The target was Cu-Zn superoxide dismutase, with this sequence: MAIVAIGVLCGASAAQADLTVPIAQATEHGPGKALGQITISESEYGLVFTPDIKGLKPGLHGFHVHEKPSCDPAEKDGKMTPAGGAGPHLDPDGAGKHGAPWGDGHLGDLPALYVAEDGTATHPVLAPRLNKLSQVEGHALMLHEGGDNYSDHPMKLGGGGGRFACGVVKQP

The starting binder was an antibody Fv, with these heavy and light chains: VH: QVQLVQSGAEVKKPGASVKVSCKAFGYTFTDYFIHWVRQAPGQGLEWVGWIYPKNGITNYAQKFQGRVTMTRDTSISTAYMELSRLRSDDTAVYYCARLYTSYDDPSPLAYWGQGTMVTVSS VL: DIQMTQSPSSVSASVGDRVTIACRASQSISRYLNWYQQRPGKAPQLLIYAASKLQSGVPSRFSGSGSGTDFTLTINSLQPEDFATYYCQQNWDKGRTFGGGTKLEIK

The site centred on target residues E75 to M80, where two stretches of strand flank a short loop containing D77 and G78. Heavy-chain CDR-H1, CDR-H2 and CDR-H3 gathered around this segment, and CDR-H3 also reached target K156. The light chain met target E67, K68 and P88 and formed a salt bridge with target E75. Residues are numbered sequentially along each chain, not by an antibody scheme. All structures were predicted, and every effect on binding was computed from them rather than measured.

## Variant 1: heavy-chain S107->A

The heavy-chain replacement S107->A in CDR-H3 was predicted to be tolerated, ranking about level with the starting design. The serine had formed a hydrogen bond with target D77, whereas alanine, which has no hydroxyl, only grazed that residue. The bond therefore seemed to contribute little. The starting design remained the current lead.

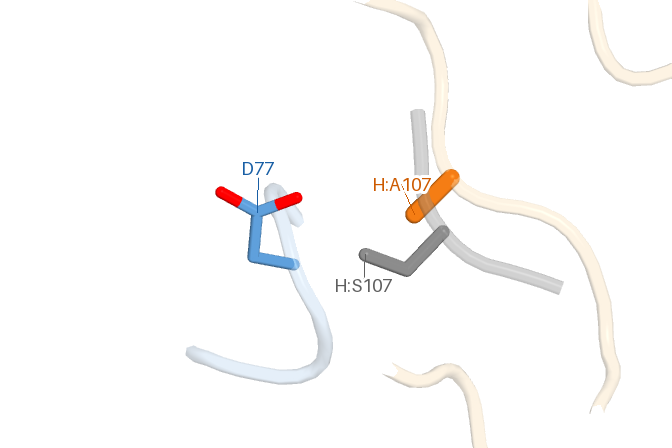
Heavy-chain S107->A is shown with the old side chain in gray, the new one in orange and target D77 in blue. Throughout, dashed lines are the polar contacts of just the one model drawn; the text follows the consensus of the predictions, so the two can differ.

## Variant 2: light-chain Y32->N

Light-chain Y32->N in CDR-L1 left the ranking essentially unchanged and was not carried forward. The tyrosine had hydrogen-bonded to target E67 and rested against target E67, K68 and P88. Asparagine kept a hydrogen bond to E67 but gave up the packing, suggesting that a large ring was dispensable here.

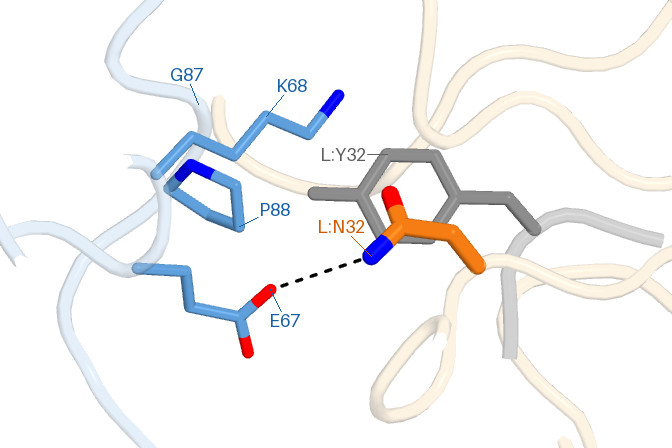
Light-chain Y32->N is shown with target E67, K68, G87 and P88.

## Variant 3: heavy-chain F33->I

With heavy-chain F33->I in CDR-H1, the design ranked far worse than the current lead. The phenylalanine had lain against target E75, K79 and M80 while its backbone hydrogen-bonded to that of target G78. The isoleucine variant could not be placed reliably on the target. A flat ring probably fitted against these long side chains and held the backbones in register in a way that a branched aliphatic group could not.

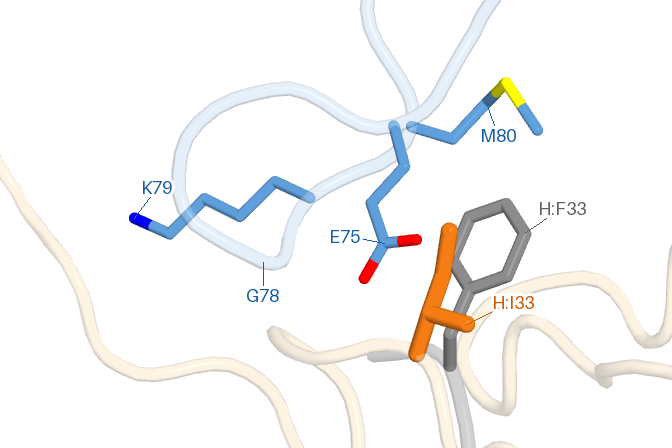
Heavy-chain F33->I is shown with target E75, G78, K79 and M80.

## Variant 4: heavy-chain K54->R / light-chain W92->N

The pair heavy-chain K54->R / light-chain W92->N was predicted to be severely damaging and was dropped. In the current lead, heavy-chain K54 in CDR-H2 had no consistent contact, whereas light-chain W92 in CDR-L3 packed against target E67 and K68 and made a backbone hydrogen bond to K68. The variant gave no dependable binding geometry. Losing the broad indole surface was the more plausible cause, but neither replacement was tested alone.

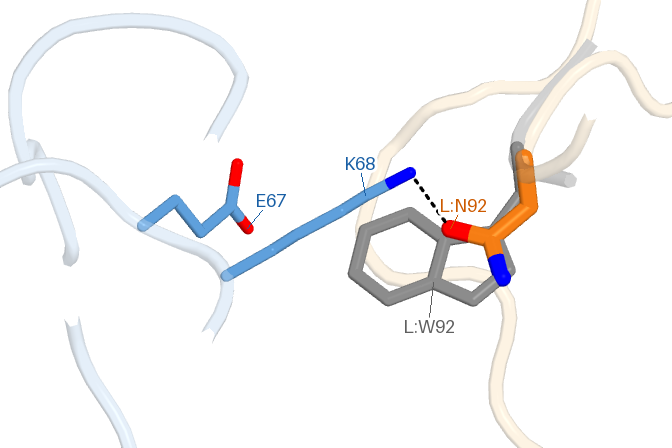
Light-chain W92->N is shown beside target E67 and K68.

## Variant 5: heavy-chain L99->G

Heavy-chain L99->G in CDR-H3 ranked worse, so the leucine was retained. Its side chain had packed against target E75 and G78, and without it the model reached no convincing placement of the antibody. Glycine presumably left a gap where nonpolar bulk had supported the central target segment.

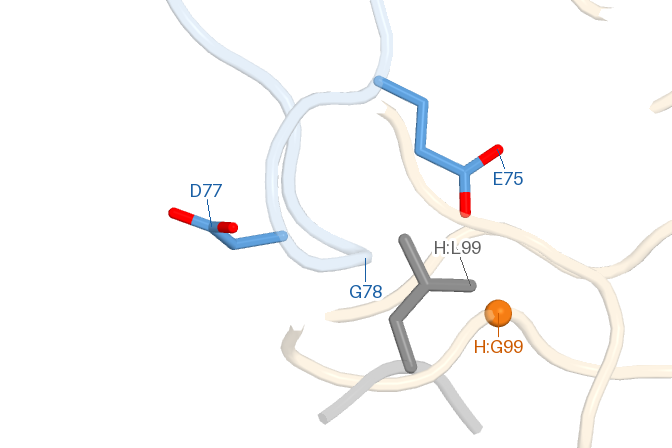
Heavy-chain L99->G is shown with target E75, D77 and G78.

## Variant 6: heavy-chain T101->P

Heavy-chain T101->P in CDR-H3 was predicted to be advantageous, and this variant became the current lead. Threonine had only brushed target D77, but proline packed against it. Nearby, the backbone of heavy-chain Y103 gained hydrogen bonds to target K76 and D77, and heavy-chain D104 came to rest against target L157. Because proline restricts backbone rotation, it may have favored a loop shape that presented these neighbours to the target.

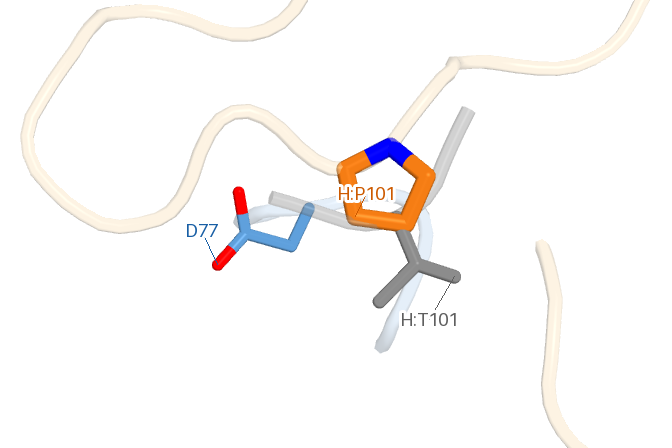
Heavy-chain T101->P is shown next to target D77.

## Variant 7: heavy-chain F33->M

The variant carrying heavy-chain F33->M ranked far worse than the current lead and was discarded. Phenylalanine had supplied packing against target E75, K79 and M80 and a backbone bond to target G78, while methionine yielded no trustworthy complex. Methionine is flexible, nonpolar and fairly large, yet like isoleucine it was a poor substitute. Together the two results suggested that aromatic shape mattered beyond hydrophobicity alone.

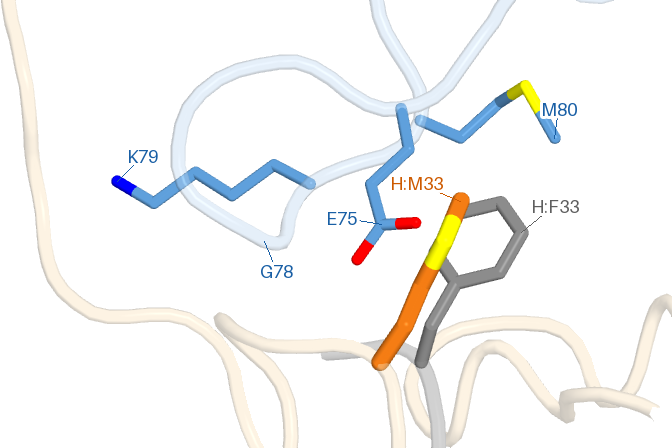
Heavy-chain F33->M is shown with target E75, G78, K79 and M80.

## Variant 8: heavy-chain P108->G / light-chain R96->K

The combination heavy-chain P108->G / light-chain R96->K ranked better, and both replacements entered the current lead. Heavy-chain position 108 in CDR-H3 had no stable target contact before or after. In CDR-L3, arginine had formed a salt bridge with target E75, but lysine made no lasting contact. Heavy-chain S102 gained a hydrogen bond to target D77, while heavy-chain S107 lost its bonds to that residue and heavy-chain D104 left target L157.

These contacts did not readily explain the gain. Glycine may have let CDR-H3 relax, but neither replacement could be credited separately.

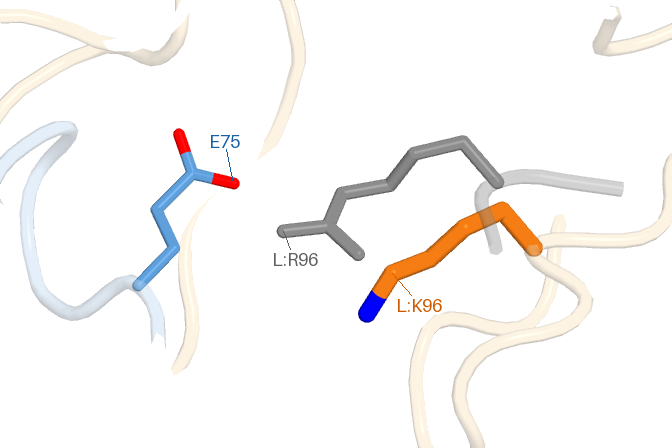
Light-chain R96->K is shown with target E75.

## Variant 9: light-chain W92->Y

Light-chain W92->Y was predicted to be tolerated, and the current lead stood. Like tryptophan, tyrosine packed against target K68 and made a backbone hydrogen bond to it, although light-chain Y32 lost its packing against target E67. Either aromatic ring apparently offered enough surface for the aliphatic stem of the lysine.

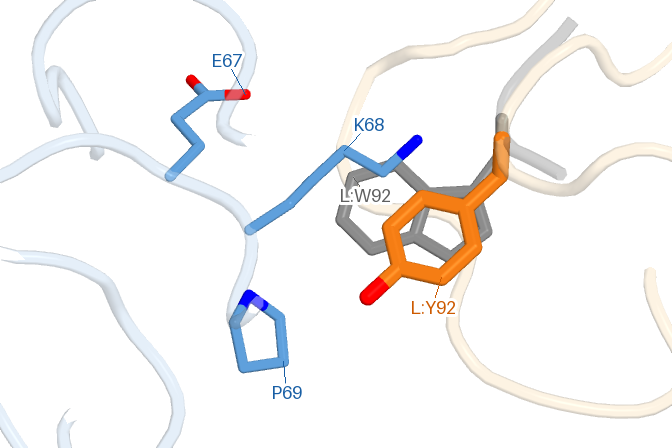
Light-chain W92->Y is shown with target E67, K68 and P69.

## Variant 10: heavy-chain H35->Y

In CDR-H1, heavy-chain H35->Y was predicted to be strongly damaging and was not adopted. Histidine and tyrosine both hydrogen-bonded to target E75 and packed against it, so the contacts did not account for the drop. This position usually lies close to where the two variable domains meet, and the longer tyrosine may have been difficult to accommodate there.

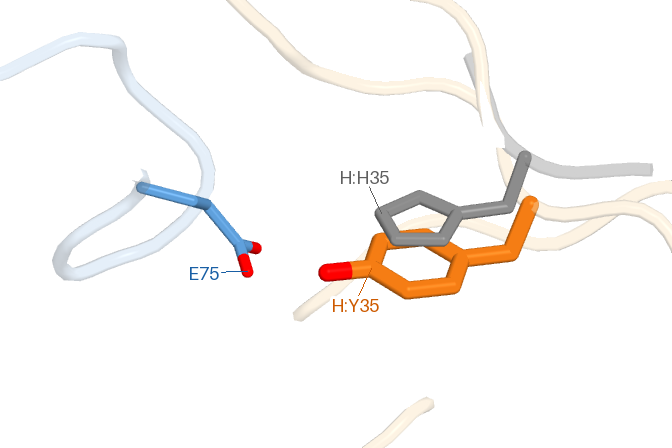
Heavy-chain H35->Y is shown beside target E75.

## Variant 11: light-chain K96->F

Light-chain K96->F ranked about the same as the current lead, which kept its lysine. That lysine had no persistent target contact, and phenylalanine made only a glancing one with target E75. Light-chain Y32 again lost its packing against target E67. A positive charge at light-chain position 96 thus appeared unnecessary, despite the nearby glutamate.

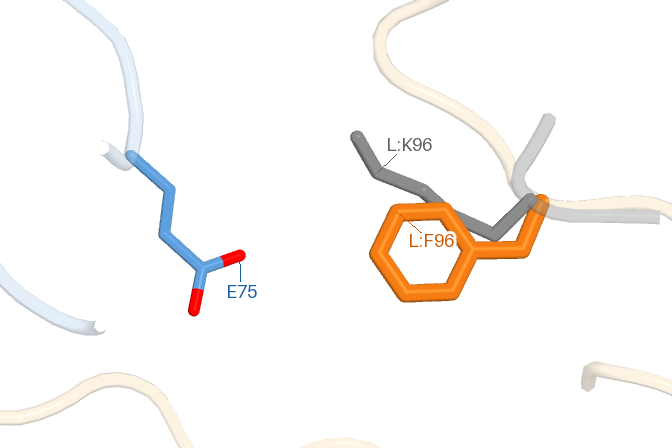
Light-chain K96->F is shown with target E75.

## Variant 12: heavy-chain L99->N

Heavy-chain L99->N was predicted to be damaging and was set aside. Leucine had packed against target E75 and G78; asparagine kept the E75 packing and added a hydrogen bond there, but no longer met G78. Heavy-chain Y32 lost its packing against target G78 and K79, and heavy-chain F33 lost its backbone bond to G78.

New contacts formed between heavy-chain W50, Y103 and D104 and target M80, K156 and D77, respectively, but evidently did not compensate. As with glycine, the result suggested that the nonpolar bulk of leucine helped seat the target loop against the heavy chain.

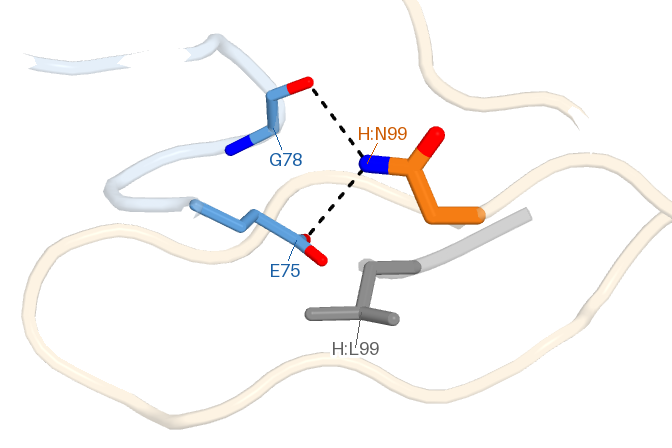
Heavy-chain L99->N is shown with target E75 and G78.

## Variant 13: heavy-chain S102->R

Heavy-chain S102->R in CDR-H3 was predicted to be neutral and did not displace the current lead. Arginine preserved the backbone hydrogen bond to target D77 but lacked the side-chain bond that serine had made. Heavy-chain P101 and Y103 also lost contacts with D77, while heavy-chain D104 gained a hydrogen bond to target H106. At target E67, a salt bridge from light-chain R31 took the place of a hydrogen bond from light-chain S30. The gains and losses seemed to balance.

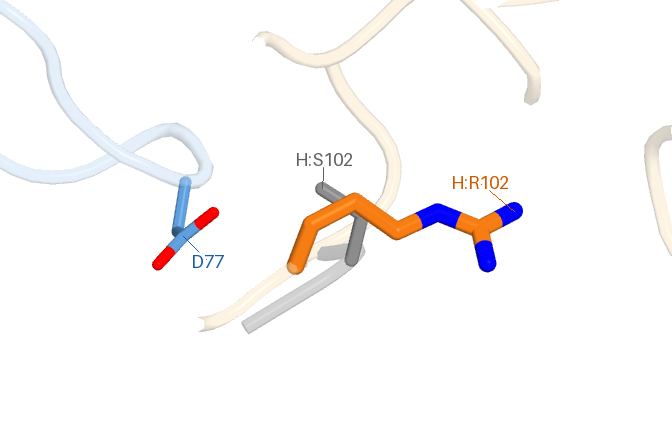
Heavy-chain S102->R is shown next to target D77.

## Variant 14: heavy-chain Y100->G

With heavy-chain Y100->G in CDR-H3, the design ranked far better and became the current lead. Tyrosine and glycine alike made only marginal contact with target D77, so the effect was probably indirect. Heavy-chain P101 stopped packing against D77, and heavy-chain Y103 gave up its backbone bonds to target K76 and D77. Y103 instead packed against target K97 and H106 and hydrogen-bonded to the backbone of target H98.

Removing a bulky ring and freeing the backbone may have allowed CDR-H3 to bend, bringing Y103 onto neighbouring target loops where it could combine packing with hydrogen bonding.

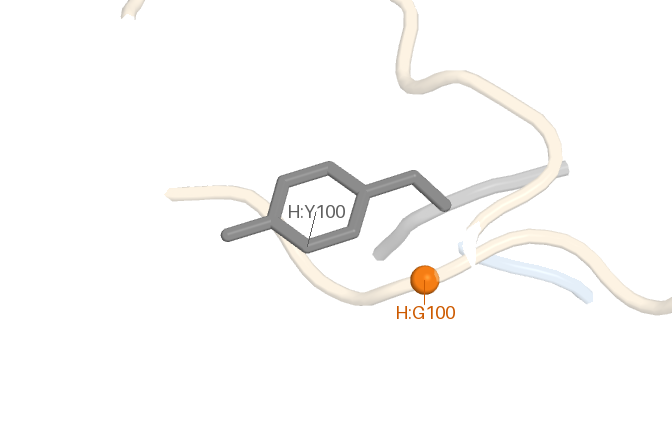
Heavy-chain Y100->G is shown with no target residue close enough to be drawn.

## Variant 15: heavy-chain H35->N

Heavy-chain H35->N ranked worse than the current lead, and histidine was kept. The hydrogen bond and packing that histidine had provided to target E75 dwindled to a faint contact. Light-chain K96 gained a salt bridge with E75, but heavy-chain D104 lost one with target K76. Asparagine was probably too short; taken with the tyrosine result, this pointed to a narrow size preference.

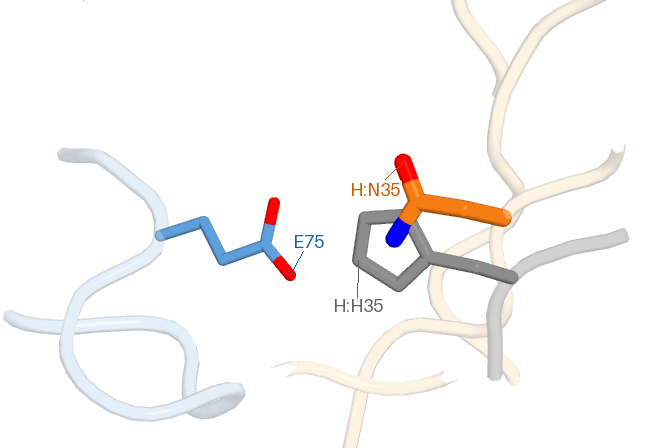
Heavy-chain H35->N is shown beside target E75.

## The resulting design and the preferences of the site

Variant 14 was the best design overall and ranked far better than the start, with a confidently predicted interface. It carried heavy-chain Y100->G / T101->P / P108->G and light-chain R96->K.

Its sequence was: VH: QVQLVQSGAEVKKPGASVKVSCKAFGYTFTDYFIHWVRQAPGQGLEWVGWIYPKNGITNYAQKFQGRVTMTRDTSISTAYMELSRLRSDDTAVYYCARLGPSYDDPSGLAYWGQGTMVTVSS VL: DIQMTQSPSSVSASVGDRVTIACRASQSISRYLNWYQQRPGKAPQLLIYAASKLQSGVPSRFSGSGSGTDFTLTINSLQPEDFATYYCQQNWDKGKTFGGGTKLEIK

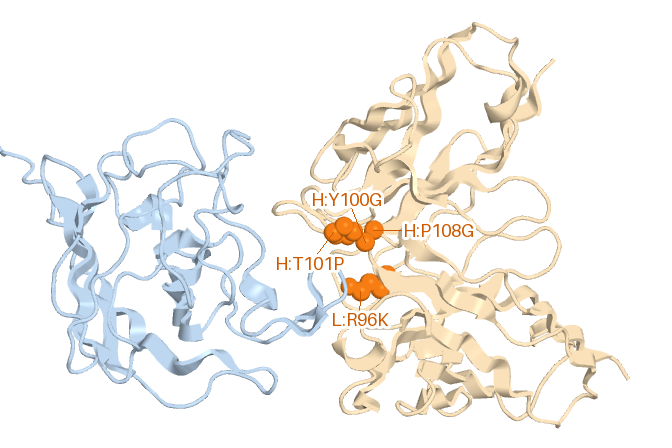
The whole final complex is shown with the target in pale blue, the binder in pale orange and the side chains that differ from the start as orange spheres.

The predictions favored a closely fitted heavy-chain core around target E75 to M80: aromatic F33 against E75, K79 and M80 with a backbone bond to G78, H35 hydrogen-bonding to E75, and nonpolar L99 against E75 and G78. Heavy-chain Y32 and Y52 added packing but were never varied.

They also favored a CDR-H3 with glycine at heavy-chain position 100, in a background that included P101 and G108. In that loop, heavy-chain Y103 lay against target K97, H106, D152, K156 and L157, and heavy-chain D104 formed a salt bridge with target K76, although neither was tested by replacement. The light chain appeared more forgiving, accepting asparagine at position 32, tryptophan or tyrosine at 92, and an uncharged ring at 96. Side-chain hydrogen bonds from heavy-chain S102 and S107 to target D77 also seemed optional.

The predictions argued against isoleucine or methionine at heavy-chain position 33, tyrosine or asparagine at 35, and glycine or asparagine at 99. Less certainly, they also argued against removing the aromatic ring at light-chain position 92.